# Shaping a minibinder against serine O-acetyltransferase

The target was a serine O-acetyltransferase from the Terrabacteria group, an enzyme of cysteine biosynthesis; the sequence used may represent only one domain. The site lay near its N terminus, along a run of loops and short strands.

Target sequence: MSGKASIGEQCTIMHQVTIGVDELKNNKAPVIGNNVFIGAGAKIIGNITVGNNVVIGAGAIVTKSVPNGKTVVGINRIIEQSNG

Starting binder, 93 residues: SRSFSRRRSRRLRLPSKGKPSEKDIRATYKDVDKFLDGAMSFSTFASLARSMAKSGSNVTIKDPSSSGSIKSYRIRRFKDKDGNIEFLVERLN

In the starting model, the binder's second strand paired with target residues Q10 to H15 through backbone hydrogen bonds. The binder's second helix and adjoining loops lay against target S6, I7, V17 and I19. All structures and effects described here were computed, and none was confirmed by experiment. Each mutant was made from, and compared with, the best design so far, called the template. Substitutions always refer to the binder.

## The borders of the site

As a variant of the template, S51R was predicted to be a much weaker binder. S51, in the loop after the second helix, had rested against target S6 and hydrogen-bonded to the backbone of I7. The mutant could not be placed reliably on the target. A serine so close to the opposing backbone probably left little room for a long, charged arginine.

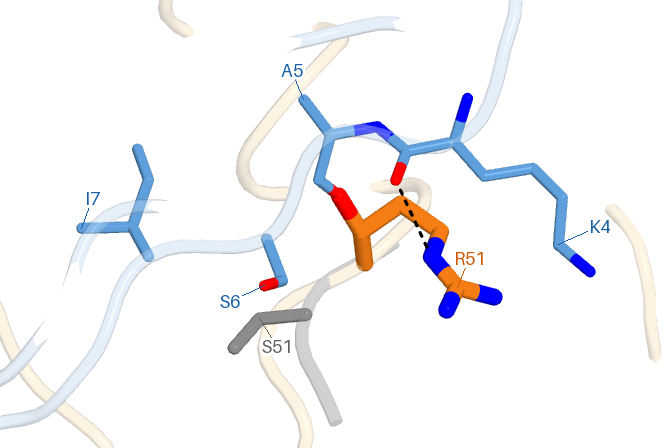
S51R is shown beside target K4, A5, S6 and I7, with the old side chain gray, the new one orange and target residues blue. Throughout, dashed lines are the polar contacts of just the one model drawn; the text follows the consensus of the predictions, so the two can differ.

The S43V mutant was judged likely to bind less avidly than the template. S43, on the second helix, had only grazed the target from V17 to G20, yet with valine the model no longer settled on a binding mode. Such light contacts did not explain the loss, although a small polar group may have suited this edge better than a branched hydrocarbon.

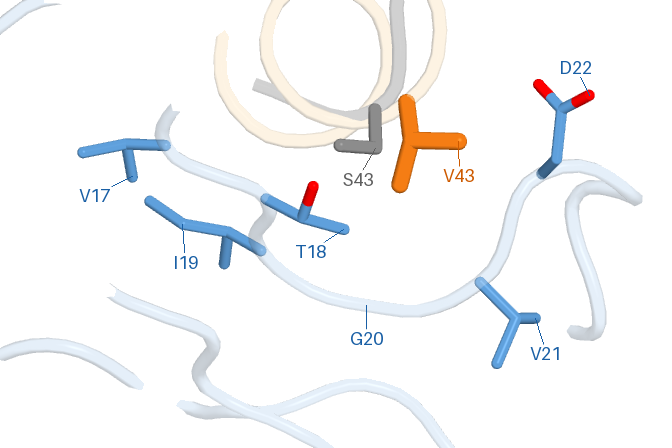
S43V is shown beside target residues V17 to D22.

Predicted binding by the A53V mutant resembled that of the template. Loop residue A53 had no consistent contact with the target, and valine just reached S6 and I7. The added carbon seemed too peripheral to matter, and alanine was kept.

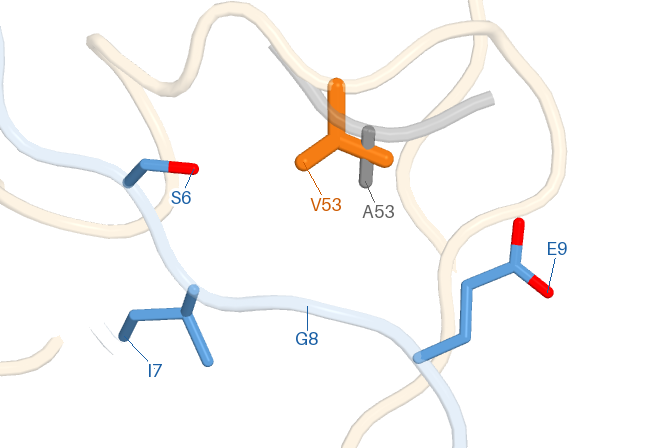
A53V is shown with target S6, I7, G8 and E9.

For D63L, the computed consequence was that binding worsened. D63, on the second strand, had lain against target H15, and with leucine the complex became uncertain. Leucine removed a charge and introduced a forked nonpolar group, but this mutant could not show which feature mattered.

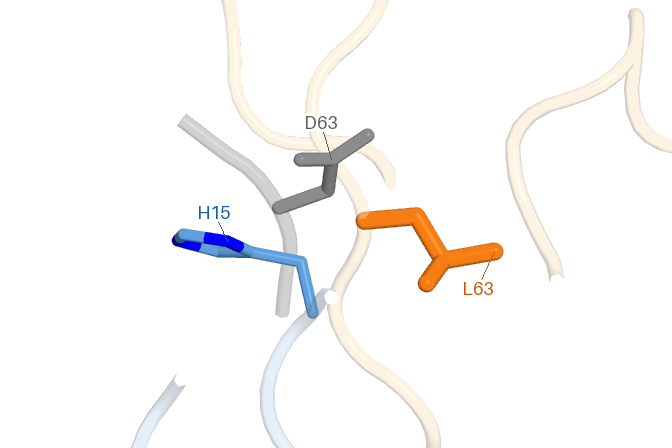
D63L is shown next to target H15.

## The paired strand and its surroundings

The double mutant A53K+T60M was modelled as an equally effective binder. K53 reached target S6, I7 and G8, where alanine had made no steady contact. On the strand, M60 preserved the backbone hydrogen bonds to target C11 and I13 and added side-chain contact with T12. Backbone pairing can survive a change of side chain, which may explain the tolerance. The extra contacts brought no evident gain, and neither substitution was retained.

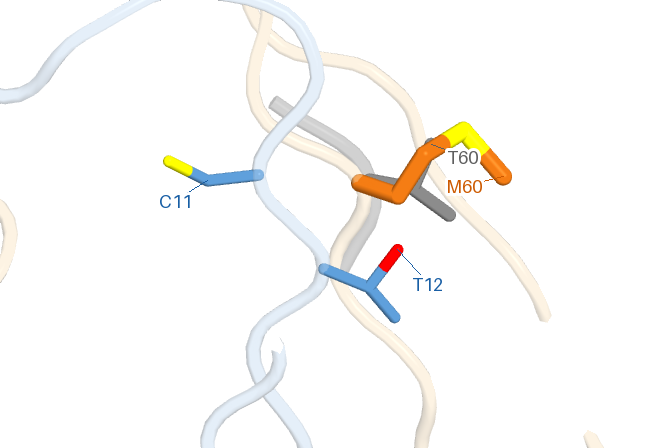
T60M is shown with target C11 and T12.

The L48W+K62D mutant was expected to bind far less avidly than the template. Helix residue L48 had packed against target I7. Strand residue K62 had lain across target T12 and M14 while its backbone bonded to I13 and H15. No dependable complex emerged for the mutant. Tryptophan may have crowded the helix, and aspartate lacks the long aliphatic stem of lysine, but the two effects could not be separated.

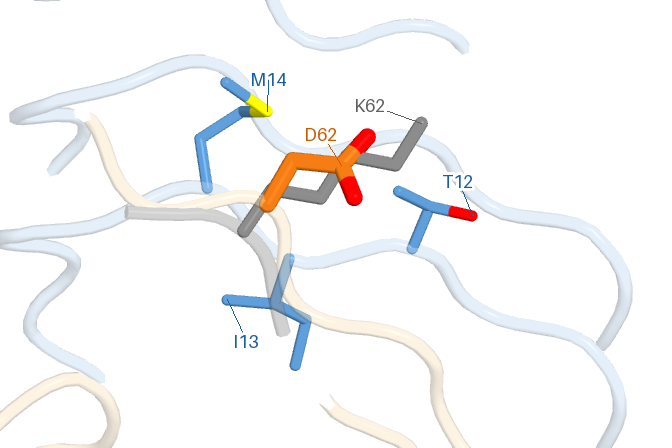
K62D, overlaid on the template's pose, is shown with target T12, I13 and M14.

Computed binding by the S51T mutant trailed that of the template. Threonine retained a hydroxyl group, yet the serine's contacts with target S6 and the I7 backbone gave way to an uncertain placement. As both arginine and a single added methyl group were unfavorable, this position appeared to be limited by space.

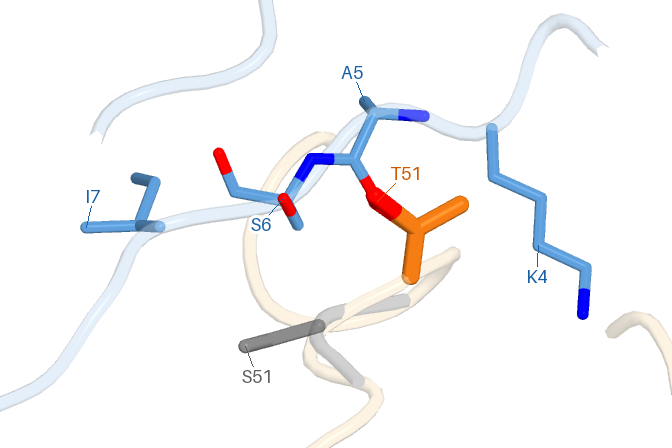
S51T is shown beside target K4, A5, S6 and I7.

With K54N+K62N, predicted binding worsened. Loop residue K54 had merely brushed target E9, whereas K62 had covered T12 and M14, and the mutant had no well-defined position on the target. Shortening residue 62 was a plausible cause, shared with the aspartate mutant. However, K62 was never changed alone, and the loss of a positive charge near E9 could also have contributed.

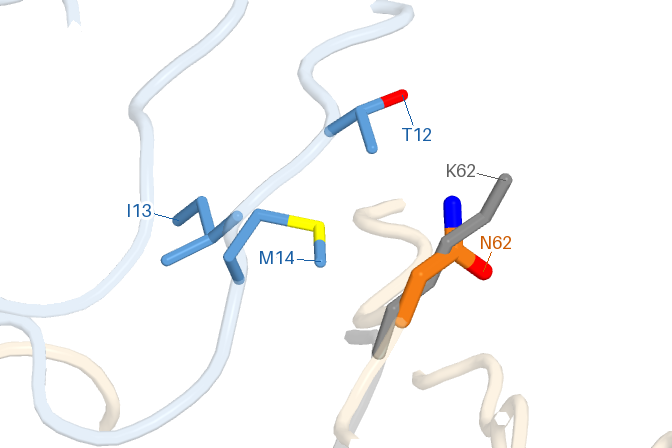
K62N, overlaid on the template's pose, is shown with target T12, I13 and M14.

## Around the target's aliphatic patch

As a variant of the template, S43V+L48K was a much weaker binder in the prediction. Neither the light touch of S43 along target V17 to G20 nor the packing of L48 on I7 had a reliable counterpart in the mutant. The decline exceeded that of S43V alone, suggesting that L48K added harm of its own. A charged amino group is a poor partner for isoleucine and is costly to remove from water.

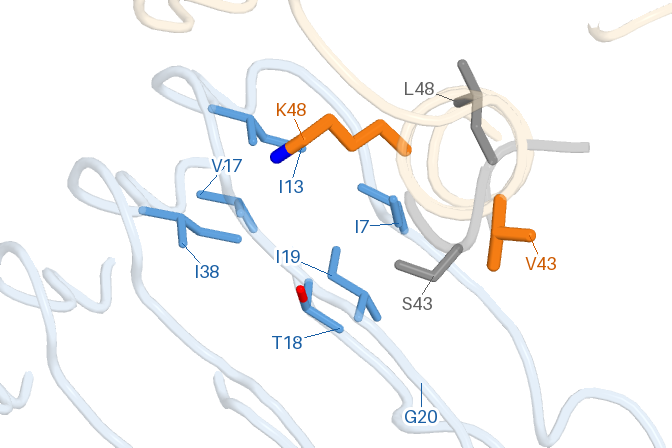
L48K and S43V, overlaid on the template's pose, are shown with target residues including I7, I13, V17 and I19.

The A39W mutant was predicted to bind far less avidly. A39, in the loop before the second helix, had made only glancing contact with target H15 and Q16, and the tryptophan mutant could not be docked with confidence. The contacts offered no clear explanation; the large ring may have disturbed the binder's own loop.

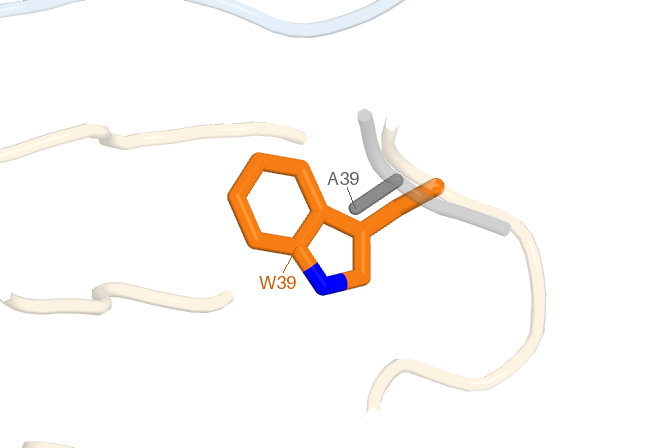
A39W is overlaid on the template's pose, with no target residue near enough to be drawn.

Modelled binding by the I61S mutant fell far behind that of the template. Strand residue I61 had packed against target I13, and with serine no convincing complex remained. Isoleucine offers nonpolar surface and favors strand conformations, so a small polar replacement probably cost packing, strand stability or both.

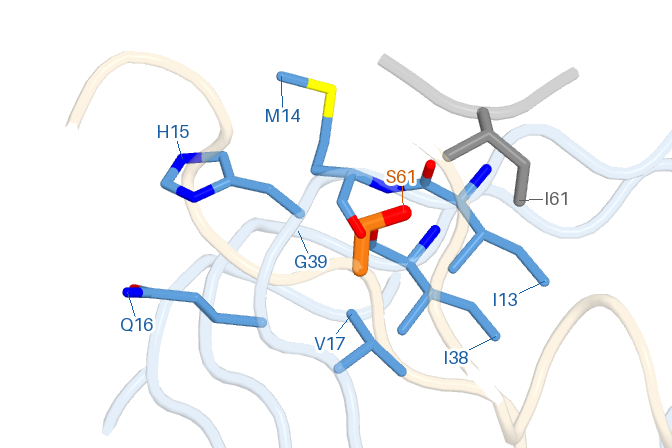
I61S, overlaid on the template's pose, is shown with target residues including I13, M14, H15 and V17.

## The start of the second helix

For T44I, the prediction was that binding held. T44 had hydrogen-bonded to the backbone of target V17 and touched I19. Isoleucine gave up that bond but packed against I13, V17 and I19, while binder D63 lost its contact with target H15. Gains and losses apparently cancelled, and the starting design remained the template.

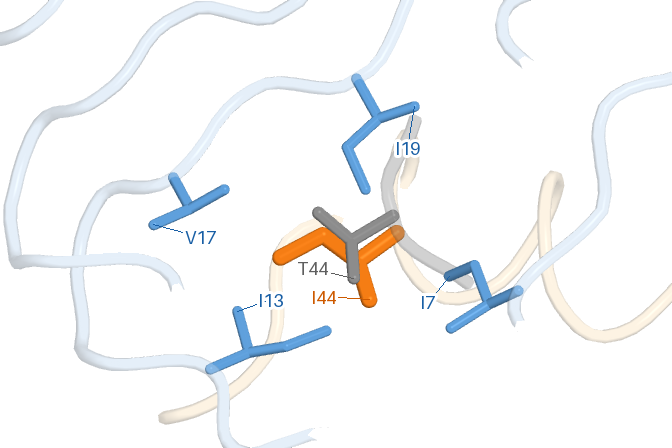
T44I is shown among target I7, I13, V17 and I19.

S41T was computed to be a stronger binder than the template. S41, in the loop just before the helix, had formed a hydrogen bond to the backbone of target V17. Threonine kept that bond and also packed against Q16 and V17. Its methyl group seemed to fill available space without sacrificing the polar contact. This mutant became the new template.

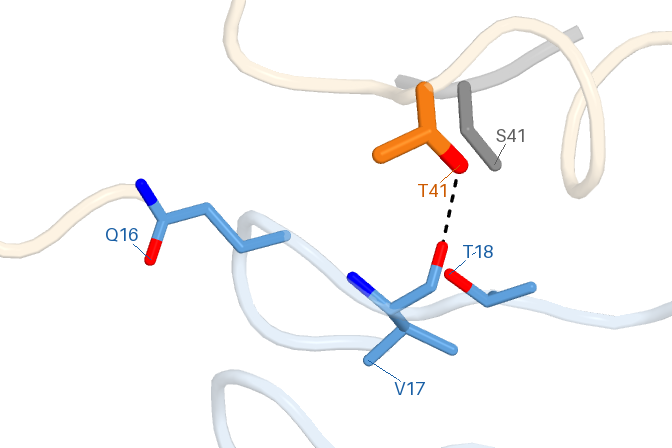
S41T is shown with target Q16, V17 and T18.

The T44V mutant was predicted to bind more avidly than this new template, in which T44 touched target I13 and hydrogen-bonded to the V17 backbone. Valine, which has nearly the shape of threonine but no hydroxyl, packed against I13, V17 and I19. Binder L48 also regained contact with target I7.

Isoleucine had reached the same three residues without benefit, so the smaller valine may have let the helix sit more comfortably. The two were tested on different templates, however, so size was not the only difference. T44V was carried forward with S41T.

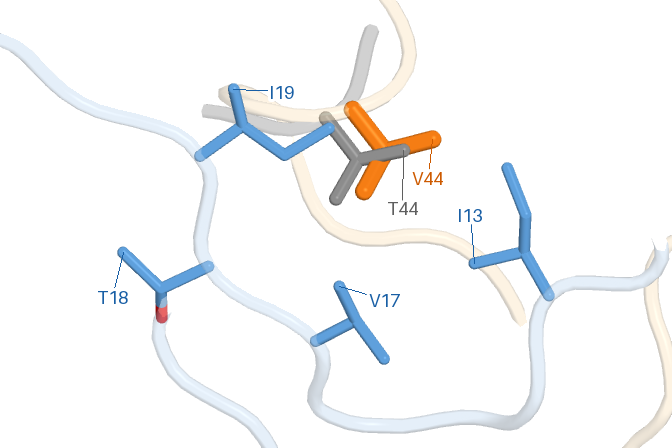
T44V is shown with target I13, V17, T18 and I19.

## The far ends of the helix and strand

Predicted binding by the L48N mutant trailed far behind that of the template. L48 had packed on target I7, and with asparagine the binder's position became uncertain. This substitution isolated residue 48, previously changed only in pairs. A polar amide of similar size could not stand in for leucine, which pointed to a need for nonpolar surface.

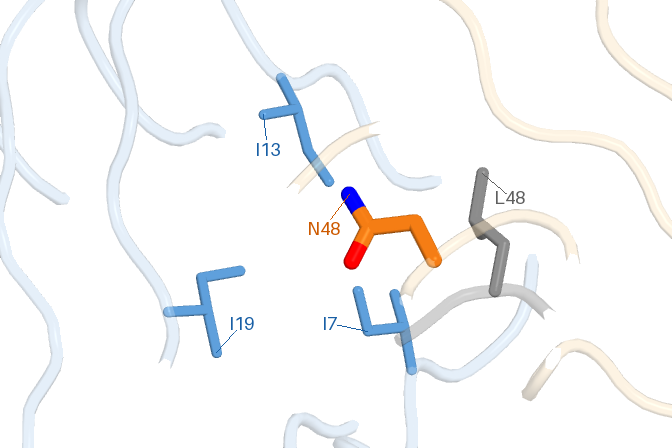
L48N is shown with target I7, I13 and I19.

With R50S+D63M, computed binding improved. Helix residue R50 had skimmed target G3 and A5, and serine similarly skimmed K4 and A5. D63 had both touched and hydrogen-bonded to target H15, whereas methionine kept only the packing. Elsewhere, binder V59 gained contact with target I13 and binder P64 lost contact with M14.

Flexible methionine may have fitted against the histidine ring where leucine could not, or removing arginine may have relieved repulsion near target K4. Neither substitution was tested alone, so both were retained and neither could be given the credit.

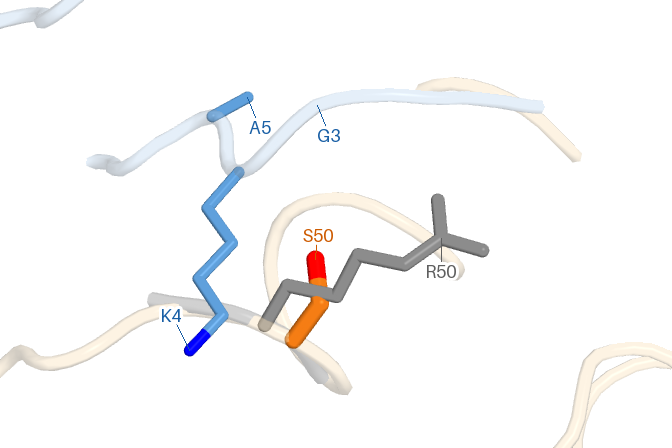
R50S is shown with target G3, K4 and A5.

## The assembled interface

The best design was S41T+T44V+R50S+D63M. It was predicted to bind far better than the starting design, with a confidently modelled interface.

Final binder sequence: SRSFSRRRSRRLRLPSKGKPSEKDIRATYKDVDKFLDGAMTFSVFASLASSMAKSGSNVTIKMPSSSGSIKSYRIRRFKDKDGNIEFLVERLN

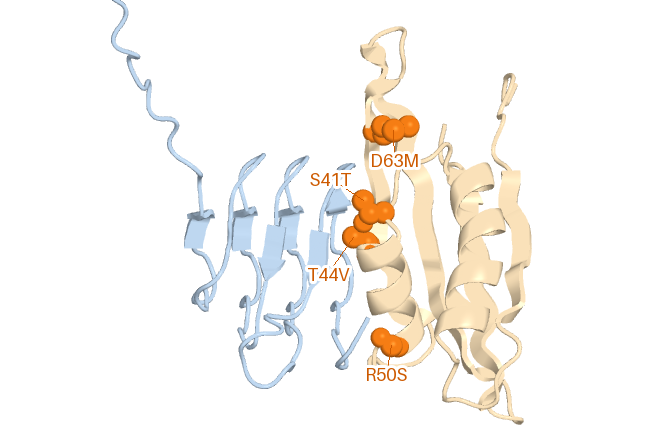
The final complex is shown with the target pale blue, the binder pale orange and side chains that differ from the start as orange spheres.

## What this target wants

The predictions favored a binder strand paired with target Q10, C11, I13 and H15 through the backbones of residues 58, 60 and 62, alongside nonpolar packing on target I7, I13, V17 and I19. On the binder, that meant a compact valine at 44, leucine at 48 and isoleucine at 61, although the last was not among the final model's direct contacts. Lysine at 62, lying across target T12 and M14, seemed worth keeping, on the evidence of double mutants only.

At the margins, the models preferred small hydroxyl-bearing residues: threonine at 41, bonded to the target V17 backbone; serine at 43, which in the final model bonded to the I19 backbone; and serine at 51, against target S6. Methionine at 63, on target H15, was favored together with serine at 50. Positions 53 and 60 tolerated the larger residues tried, without gain.

The predictions argued against polar residues at 48 or 61, added bulk at 39, 43 or 51, and leucine at 63. More contacts did not by themselves improve predicted binding; the clearest single-substitution gains came from changes as small as one methyl group.